The target is a LysR family transcriptional regulator from Aggregatibacter, possibly a single domain of it.

Target sequence: MSRMKNRFETLKIFCSLAETLQFKETANRLAVSPPVVTRTIAELEDYLGEPLFQRNTRQVRLTDFGEQFLPEAQALLAANAYLFLENNAKKMT

Starting antibody Fv, numbered sequentially along each chain: VH: QVQLVQSGAEVKKPGASVKVSCKASGYTFTIRQMHWVRQAPGQRLEWMGWIVPYSGRTKYSQKFQGRVTITRDTSASTAYMELSSLRSEDTAVYYCAGATLSIFLLLVIVYWGQGTLVTVSS VL: DIQMTQSPSTLSASVGDRVTITCRASQSISSFLAWYQQKPGKAPKLLIYDYNRLQSGVPSRFSGSGSGTEFTLTISSLQPDDFATYYCQQAFSTPWTFGQGTKVEIK

Folding the sequences together gives this model.
């Protein structure tokens, strides 16, 4: 079972990649490296038990499962924005 | 409103098989893991496995590997759990349980069926 | 497999009492701990997830604490509806495993 460390960041990466359909652009927007984007998506897919993106081509596309998951991910991201800011400000980090 | 409605109680002899159904309503069936958990009388809950209804991908507890088969019919929004080579110690209430993502991106079992009593007696 | 051990197995308490139930994991499970309430003949009901997050609709008298290998469920002022059996569950790795339960009884 995958252990997602940065749950809010994972949602941000997924939703951004679903919009850009480009690993490099997503990495640039979120100020992370492309390997971080790839690894984060792979961990989310393992956690959910389904691929979210097609991996067999140079073109990135959502799978049908990814299309169904996207609105839920967007809702979770929106719901977490306020709570994440408050809770992370209180963390020892 | 989410509902998980299971098939009725069953009485089986040792060596037989049982197949329990779980009909889901009130949520998106295809993208949420459906888990199966059992509870023998007076005992703790025991996880058996899960299915992702979209693809039919499964994961089973090693204890039940080879005896349990979890399937689904997406057109009927129904999951099934079949347990073969039944023994008396398989007497338990069997639950289907729907996982959802919490607001912190954790898969959490929130929705439970009413349970199906399976009695295995000689 | 990760073993979950609860203590006590049975607890007698009165309405208004503060009740504490402990759950110990055989190895670190980080924060991936849930608590369930179960009444006779009923399915379990989720109370707490991610060790200290209260599920929607659960009264605020329930709280969770701990980390790593030791976790605690607390009921700050026991109510008549709270007499039940409580289970902890780890969701860190499959197979997901449950504690043996703690029965909270009147008196």
């Amino acid at each position: 079972m995958s252990r997602m460390k940065n749950r809010f960041e994972t949602l941000k990466i997924f939703c951004s990649l679903a919009e850009t359909l480009q690993f490099k652009e997503t990495a640039n927007r979120l100020a992370v490296s492309p390997p971080v984007v790839t690894r984060t998506i792979a961990e989310l897919e393992d956690y959910l038990g389904e691929p979210l993106f097609q991996r067999n081509t140079r073109q990135v596309r959502l799978t049908d499962f990814g299309e169904q998951f996207l609105p839920e991910a967007q809702a979770l991201l929106a719901a977490n924005a306020y709570l994440f800011l408050e809770n992370n400000a209180k963390k020892m980090t | 409103q989410v509902q998980l409605v299971q098939s009725g109680a069953e009485v089986k002899k040792p060596g037989a098989s049982v197949k329990v159904s779980c009909k889901a309503s009130g949520y998106t069936f295809t993208i949420r893991q459906m888990h199966w958990v059992r509870q023998a009388p007076g005992q703790r809950l025991e996880w058996m496995g899960w299915i992702v209804p979209y693809s039919g991908r499964t994961k089973y507890s090693q204890k039940f590997q080879g005896r349990v088969t979890i399937t689904r019919d997406t057109s009927a929004s129904t999951a099934y759990m079949e347990l073969s080579s039944l023994r008396s110690e398989d007497t338990a209430v069997y639950y289907c349980a729907g996982a959802t993502l919490s607001i912190f991106l954790l898969l959490v079992i929130v929705y439970w069926g009413q349970g199906t009593l399976v009695t295995v007696s000689s | 497999d990760i073993q979950m051990t609860q203590s006590p197995s049975t607890l007698s308490a009165s309405v208004g009492d503060r009740v504490t139930i402990t759950c110990r994991a055989s190895q670190s499970i980080s924060s991936f701990l849930a608590w369930y309430q179960q009444k006779p003949g009923k399915a379990p009901k989720l109370l707490i997830y991610d060790y200290n997050r209260l599920q929607s609709g659960v009264p605020s008298r329930f709280s969770g604490s701990g980390s790593g290998t030791e976790f605690t469920l607390t009921i700050s002022s026991l109510q008549p509806d709270d007499f039940a059996t409580y289970y902890c569950q780890q969701a860190f790795s499959t197979p997901w495993t449950f504690g043996q339960g703690t029965k909270v009884e009147i008196k």

All structures and binding outcomes here came from computational prediction, not from measurement.

Round 1 combined VH R57Y/L107Y, in CDR-H2 and CDR-H3. Neither original residue had assignable contacts, because the starting design could not be placed reliably on the target. The pair was predicted to impair binding. The variant was just as hard to place, so no contact explained the result, and the starting design remained the template.

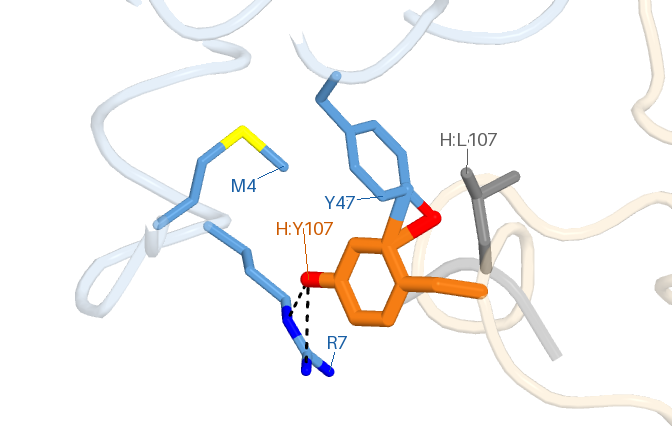
VH L107Y is shown near target M4, R7 and Y47, with the old side chain gray, the new one orange and target residues blue. Only one of the repeated predictions is pictured each time, with dashes for its possible hydrogen bonds; a bond that most other predictions lack is treated as absent in the text.

Round 2 made VH R57N/L105F in the same two loops, again with no contacts to go on. These mutations were predicted to improve binding and became part of the template. A defined complex emerged: VH N57 hydrogen-bonded to target E50 and the G49 backbone, while VH F105 lay against target R7, L11, L44, F69 and L76. An aromatic ring in this largely hydrophobic pocket plausibly anchored the antibody, although either mutation could have contributed.

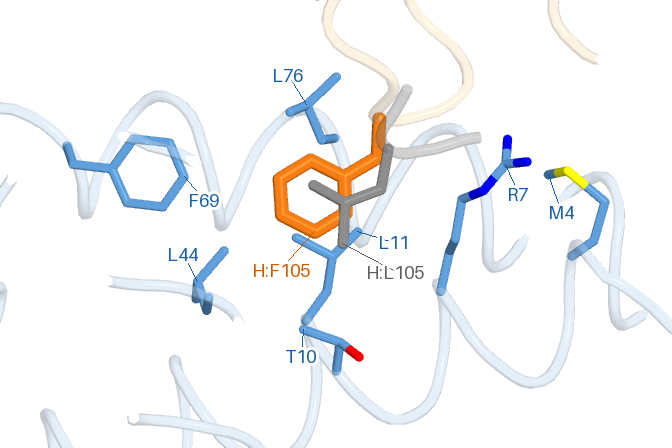
VH L105F is shown with target M4, R7, T10, L11, L44, F69 and L76.

Round 3 tested VH F104W/F105K with VL D50G. VH F104 touched target L83 and hydrogen-bonded through its backbone to target R7, VH F105 occupied the pocket, and VL D50 in CDR-L2 formed a salt bridge with R7. The prediction was impaired binding, with no dependable complex. Putting a charge into the pocket while removing R7's acidic partner was a likely cause.

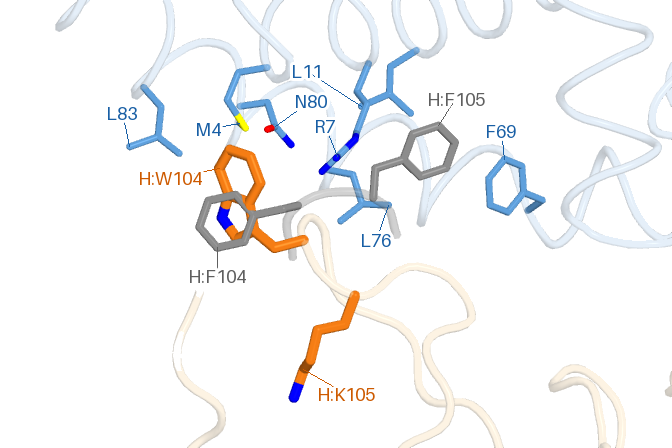
VH F104W/F105K is laid onto the earlier pose beside target R7, L11, F69, L76 and L83.

Round 4 introduced VH V52L/Y54I/L106R and VL S31T. VH V52 rested on target G49 and E50, and VH Y54 on target F65 and Q68, hydrogen-bonding to the latter. VH L106 grazed target R7 and Y47, and VL S31 hydrogen-bonded to R7. Predicted binding was essentially unchanged, and the template stayed. VH L52 and I54 both touched target F65, but VH R106 brought positive charge near R7, VL T31 lost contact, and salt bridges to target R7 and D46 disappeared. Gains and losses may have cancelled.

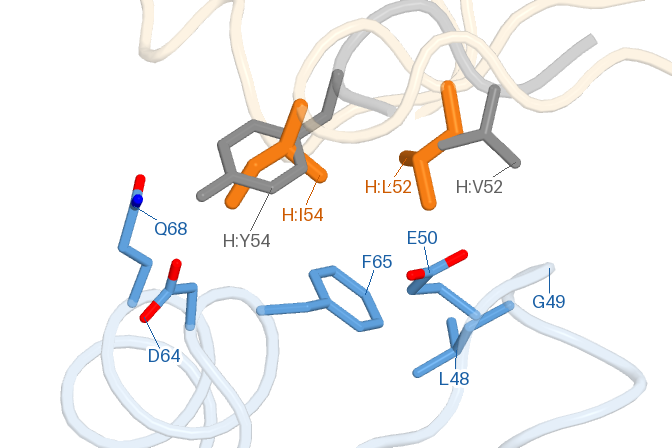
VH V52L/Y54I is shown with target G49, E50, D64, F65 and Q68.

In round 5, the mutations were VH L101P/I103K and VL F32T. VH L101 leaned on target L76, the VH I103 backbone hydrogen-bonded to target N80, and VL F32 brushed target R7. The set was predicted to impair binding. No reliable placement remained, perhaps because proline, which restricts the backbone, distorted CDR-H3.

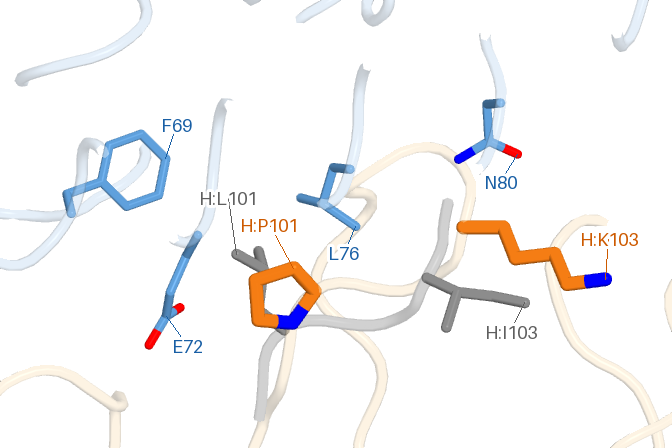
VH L101P/I103K is shown with target F69, E72, L76 and N80.

Round 6 altered CDR-L1 with VL S30V/S31E/F32I. VL S30 had no consistent partner, while S31 hydrogen-bonded to target R7 and F32 skimmed it. Binding was predicted to stay about level, leaving the template in place. VL V30 and I32 made only glancing contacts, VL E31 made no lasting one, and the salt bridges to target R7 and D46 were again lost. These polar contacts thus appeared dispensable in this template.

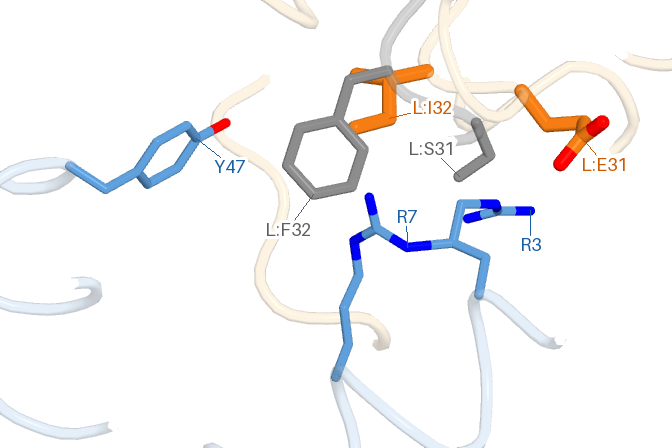
VL S31E/F32I is shown with target R3, R7 and Y47.

Round 7 paired VH S55Y/I103Y with VL D50W/A91M. VH S55 hydrogen-bonded to target E50, the VH I103 backbone bonded to target N80, VL D50 paired with target R7, and VL A91 had no steady partner. A large impairment of binding was predicted, and no credible complex formed. Four larger side chains may have crowded the interface.

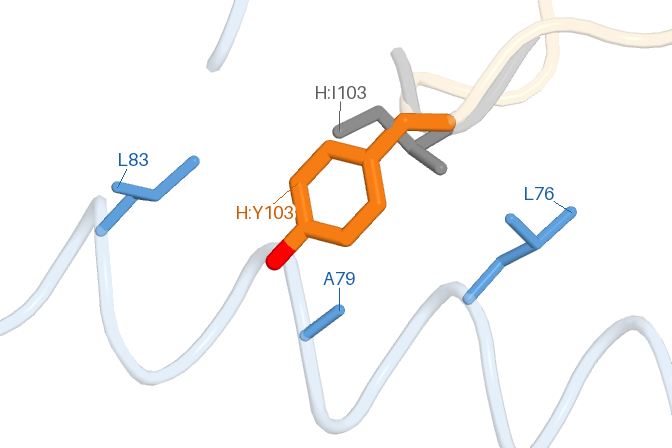
VH I103Y is laid onto the earlier pose beside target L76, A79 and L83.

Round 8 brought VH R32Y/V52T and VL S93G. VH R32 in CDR-H1 formed a salt bridge with target E72, VH V52 rested on target G49 and E50, and VL S93 had no regular contact. This combination, predicted to improve binding, became the template. VH Y32 settled against target L48, F65 and F69, and VH T52 added a hydrogen bond to E50 while keeping valine's contacts. VL G93 remained unengaged. Covering a hydrophobic patch and supplying a hydroxyl to E50 probably outweighed the lost charge pairs with target E72 and D46.

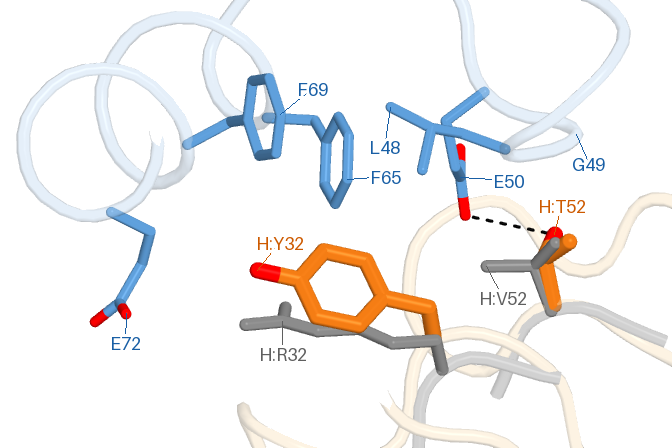
VH R32Y/V52T is shown with target L48, G49, E50, F65, F69 and E72.

Round 9 tried VH L107K with VL F32M. VH L107 packed against target Y47 and hydrogen-bonded to it through the backbone, and VL F32 touched target S2. The mutations were predicted to impair binding. The antibody shifted, VH K107 only grazed target D46 and Y47, and VL M32 lost contact. Lysine seemed a poor substitute for leucine against the Y47 ring.

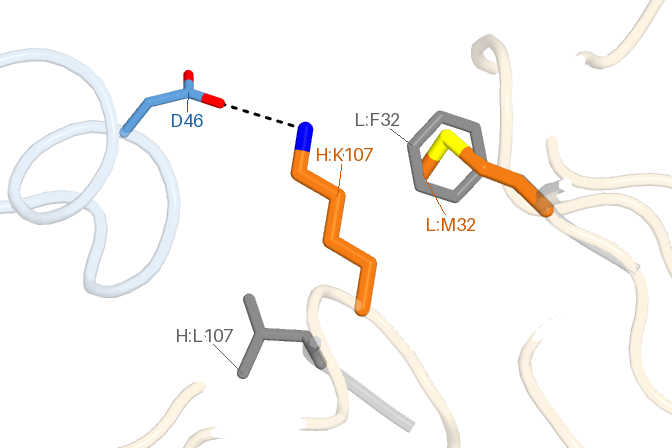
VH L107K and VL F32M are shown with target D46, with the old binder laid onto the new pose.

Round 10 comprised VH Y32F/L106R and VL F32S. VH Y32 covered target L48, F65 and F69, VH L106 lay on target R7, and VL F32 met target S2. Predicted binding was impaired. VH F32 no longer reached L48, VL S32 lost contact, and VH R106 sat near R7, whose salt bridge with VL D50 vanished. Since L106R had been tolerated in the round 4 combination, repulsion was probably not the whole explanation.

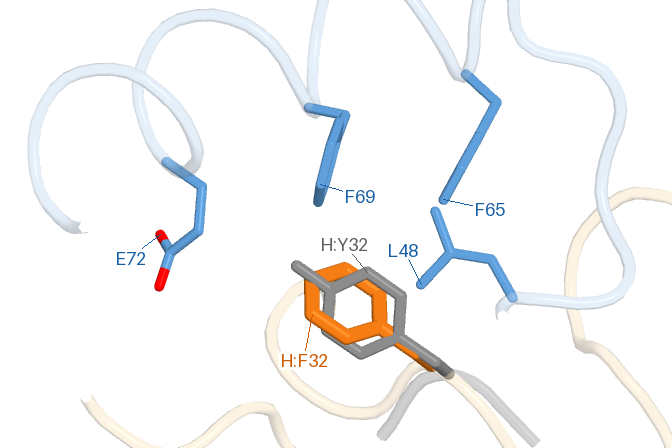
VH Y32F is shown with target L48, F65, F69 and E72.

The mutations of round 11 were VH T52R/Y54D/F104W. VH T52 and the Y54 backbone hydrogen-bonded to target E50, and the Y54 ring lay on target D64 and F65. VH F104 contacted target R7 and L83. Binding was predicted to be severely impaired, with no trustworthy placement. Aspartate near the acidic E50 and D64 may have been repelled, and the two bulkier residues may have fitted poorly.

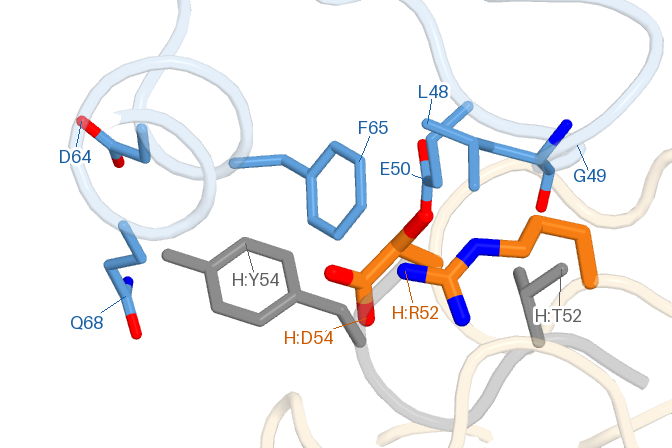
VH T52R/Y54D is shown with target G49, E50, D64 and F65.

Round 12 made VH Y32R/S55Y, replacing the ring on target L48, F65 and F69 and the serine bonded to target E50. The pair was predicted to impair binding. VH R32 regained its salt bridge to target E72 but kept only F65 of the hydrophobic patch. VH Y55 reached target P51, F65 and the D64 backbone but gave up the side-chain bond to E50. Both trades ran opposite to those of round 8, which may explain the result.

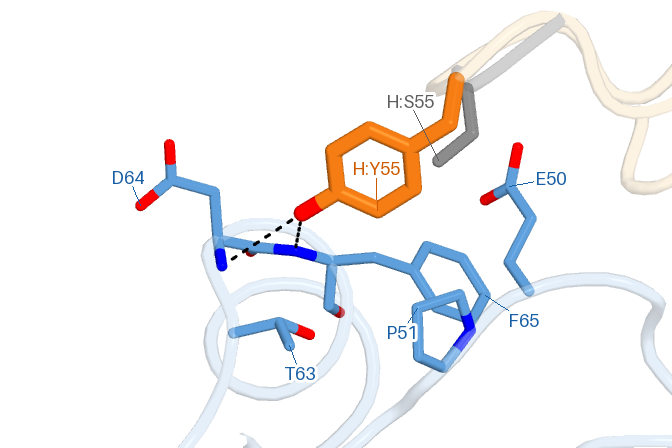
VH S55Y is shown with target E50, P51, T63, D64 and F65.

Round 13 joined VH T100V/I103N/F104R to VL Y51A. VH T100 and VL Y51 had no stable contacts. The backbones of VH I103 and F104 bonded to target N80 and R7, respectively, and F104 touched target L83. Improved binding was predicted, and all four entered the template. Both backbone bonds survived, while VH R104 touched target F8 and hydrogen-bonded to N80; VH V100 and VL A51 stayed out of contact. VH Q33 also gained a bond to the target L48 backbone. These additions may have offset the like charges of VH R104 and target R7.

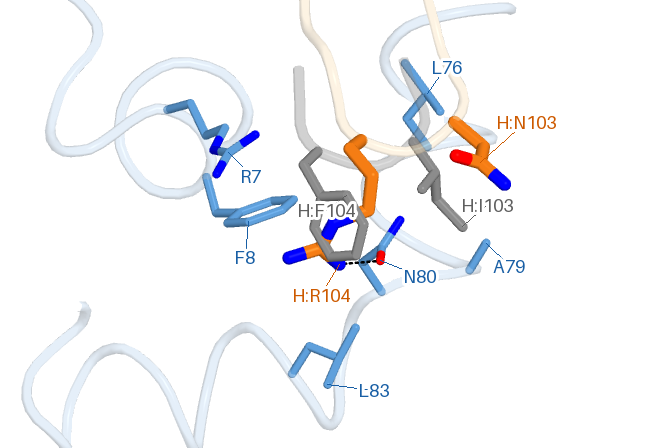
VH I103N/F104R is shown with target R7, F8, N80 and L83.

Round 14 introduced VH F29D, at a residue touching target Q68, and VL F92E, at a CDR-L3 residue touching target S2. Together they were predicted to improve binding and were carried forward. VH D29 had no steady contact, but VL E92 added a hydrogen bond to the S2 backbone, and VL F32 now packed against target R7. An acidic side chain plausibly suited the target's basic N-terminal segment.

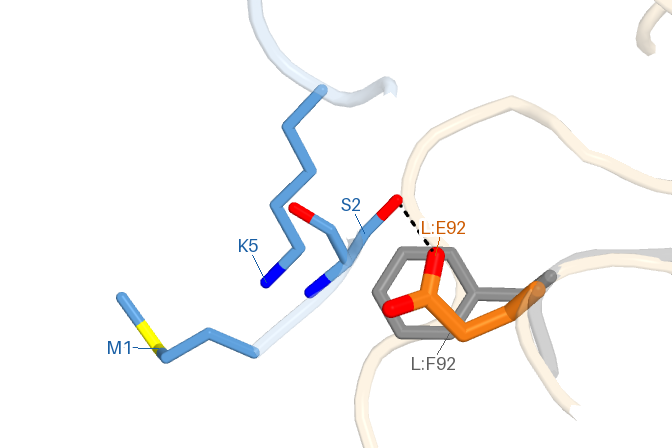
VL F92E is shown with target M1, S2 and K5.

Round 15 tested VH S55Y with VL D50E, at the partners of target E50 and R7, respectively. The predicted effect was to impair binding. VL E50 preserved the salt bridge, but VH Y55 again traded a side-chain hydrogen bond for packing. Bonds from VH Y32 to target E72 and from VL S31 to R7 were also lost. Serine appeared to fit better than tyrosine, although S55Y was never tested alone.

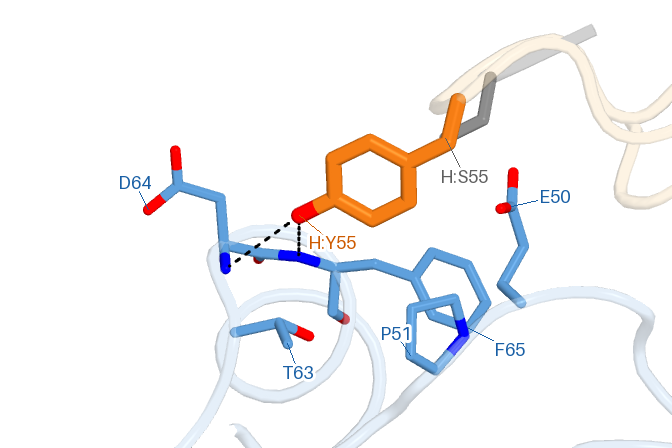
VH S55Y is shown beside target E50, P51, D64 and F65.

Round 16 changed CDR-H3 with VH R104L/F105R/L107F. The VH R104 backbone bonded to target R7, VH F105 filled the pocket, and VH L107 contacted target Y47 and L48. The set was predicted to impair binding greatly. VH L104 touched target L83 and VH F107 kept its packing, but both backbone bonds were lost, and VH R105 merely grazed R7. The emptied pocket was the likeliest cause, echoing round 3.

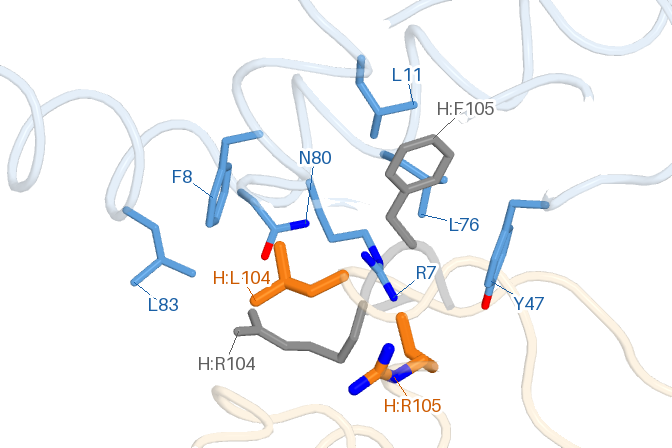
VH R104L/F105R is shown with target R7, F8, L11, L76 and L83.

The best design overall came from round 14 and combined VH F29D/R32Y/V52T/R57N/T100V/I103N/F104R/L105F with VL Y51A/F92E/S93G. It had a confidently modelled interface and was predicted to bind far better than the starting design.

Its sequence: VH: QVQLVQSGAEVKKPGASVKVSCKASGYTDTIYQMHWVRQAPGQRLEWMGWITPYSGNTKYSQKFQGRVTITRDTSASTAYMELSSLRSEDTAVYYCAGAVLSNRFLLVIVYWGQGTLVTVSS VL: DIQMTQSPSTLSASVGDRVTITCRASQSISSFLAWYQQKPGKAPKLLIYDANRLQSGVPSRFSGSGSGTEFTLTISSLQPDDFATYYCQQAEGTPWTFGQGTKVEIK

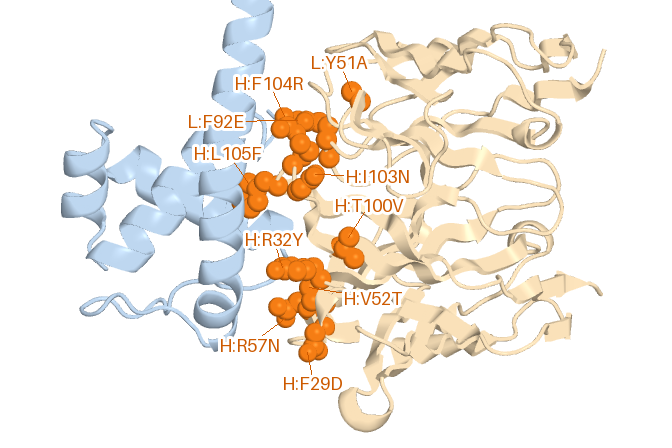
The whole final complex is shown with the target pale blue, the binder pale orange and side chains that differ from the start as orange spheres.

Although mutations were always tested in groups, the predictions favored a consistent pattern. Hydrophobic side chains carried the core: phenylalanine at VH 105 in the pocket around target L11, L44, F69 and L76, tyrosine at VH 32 on target L48, F65 and F69, and leucines at VH 101 and 107 on target L76 and Y47. Small polar residues at VH 52, 55 and 57 suited the target G49–E50 loop, and acidic residues at VL 50 and 92 suited target R7 and the N-terminus. The predictions argued against positive charge at VH 32, 105 or 107, proline at VH 101, tryptophan at VH 104, and tyrosine in place of VH S55.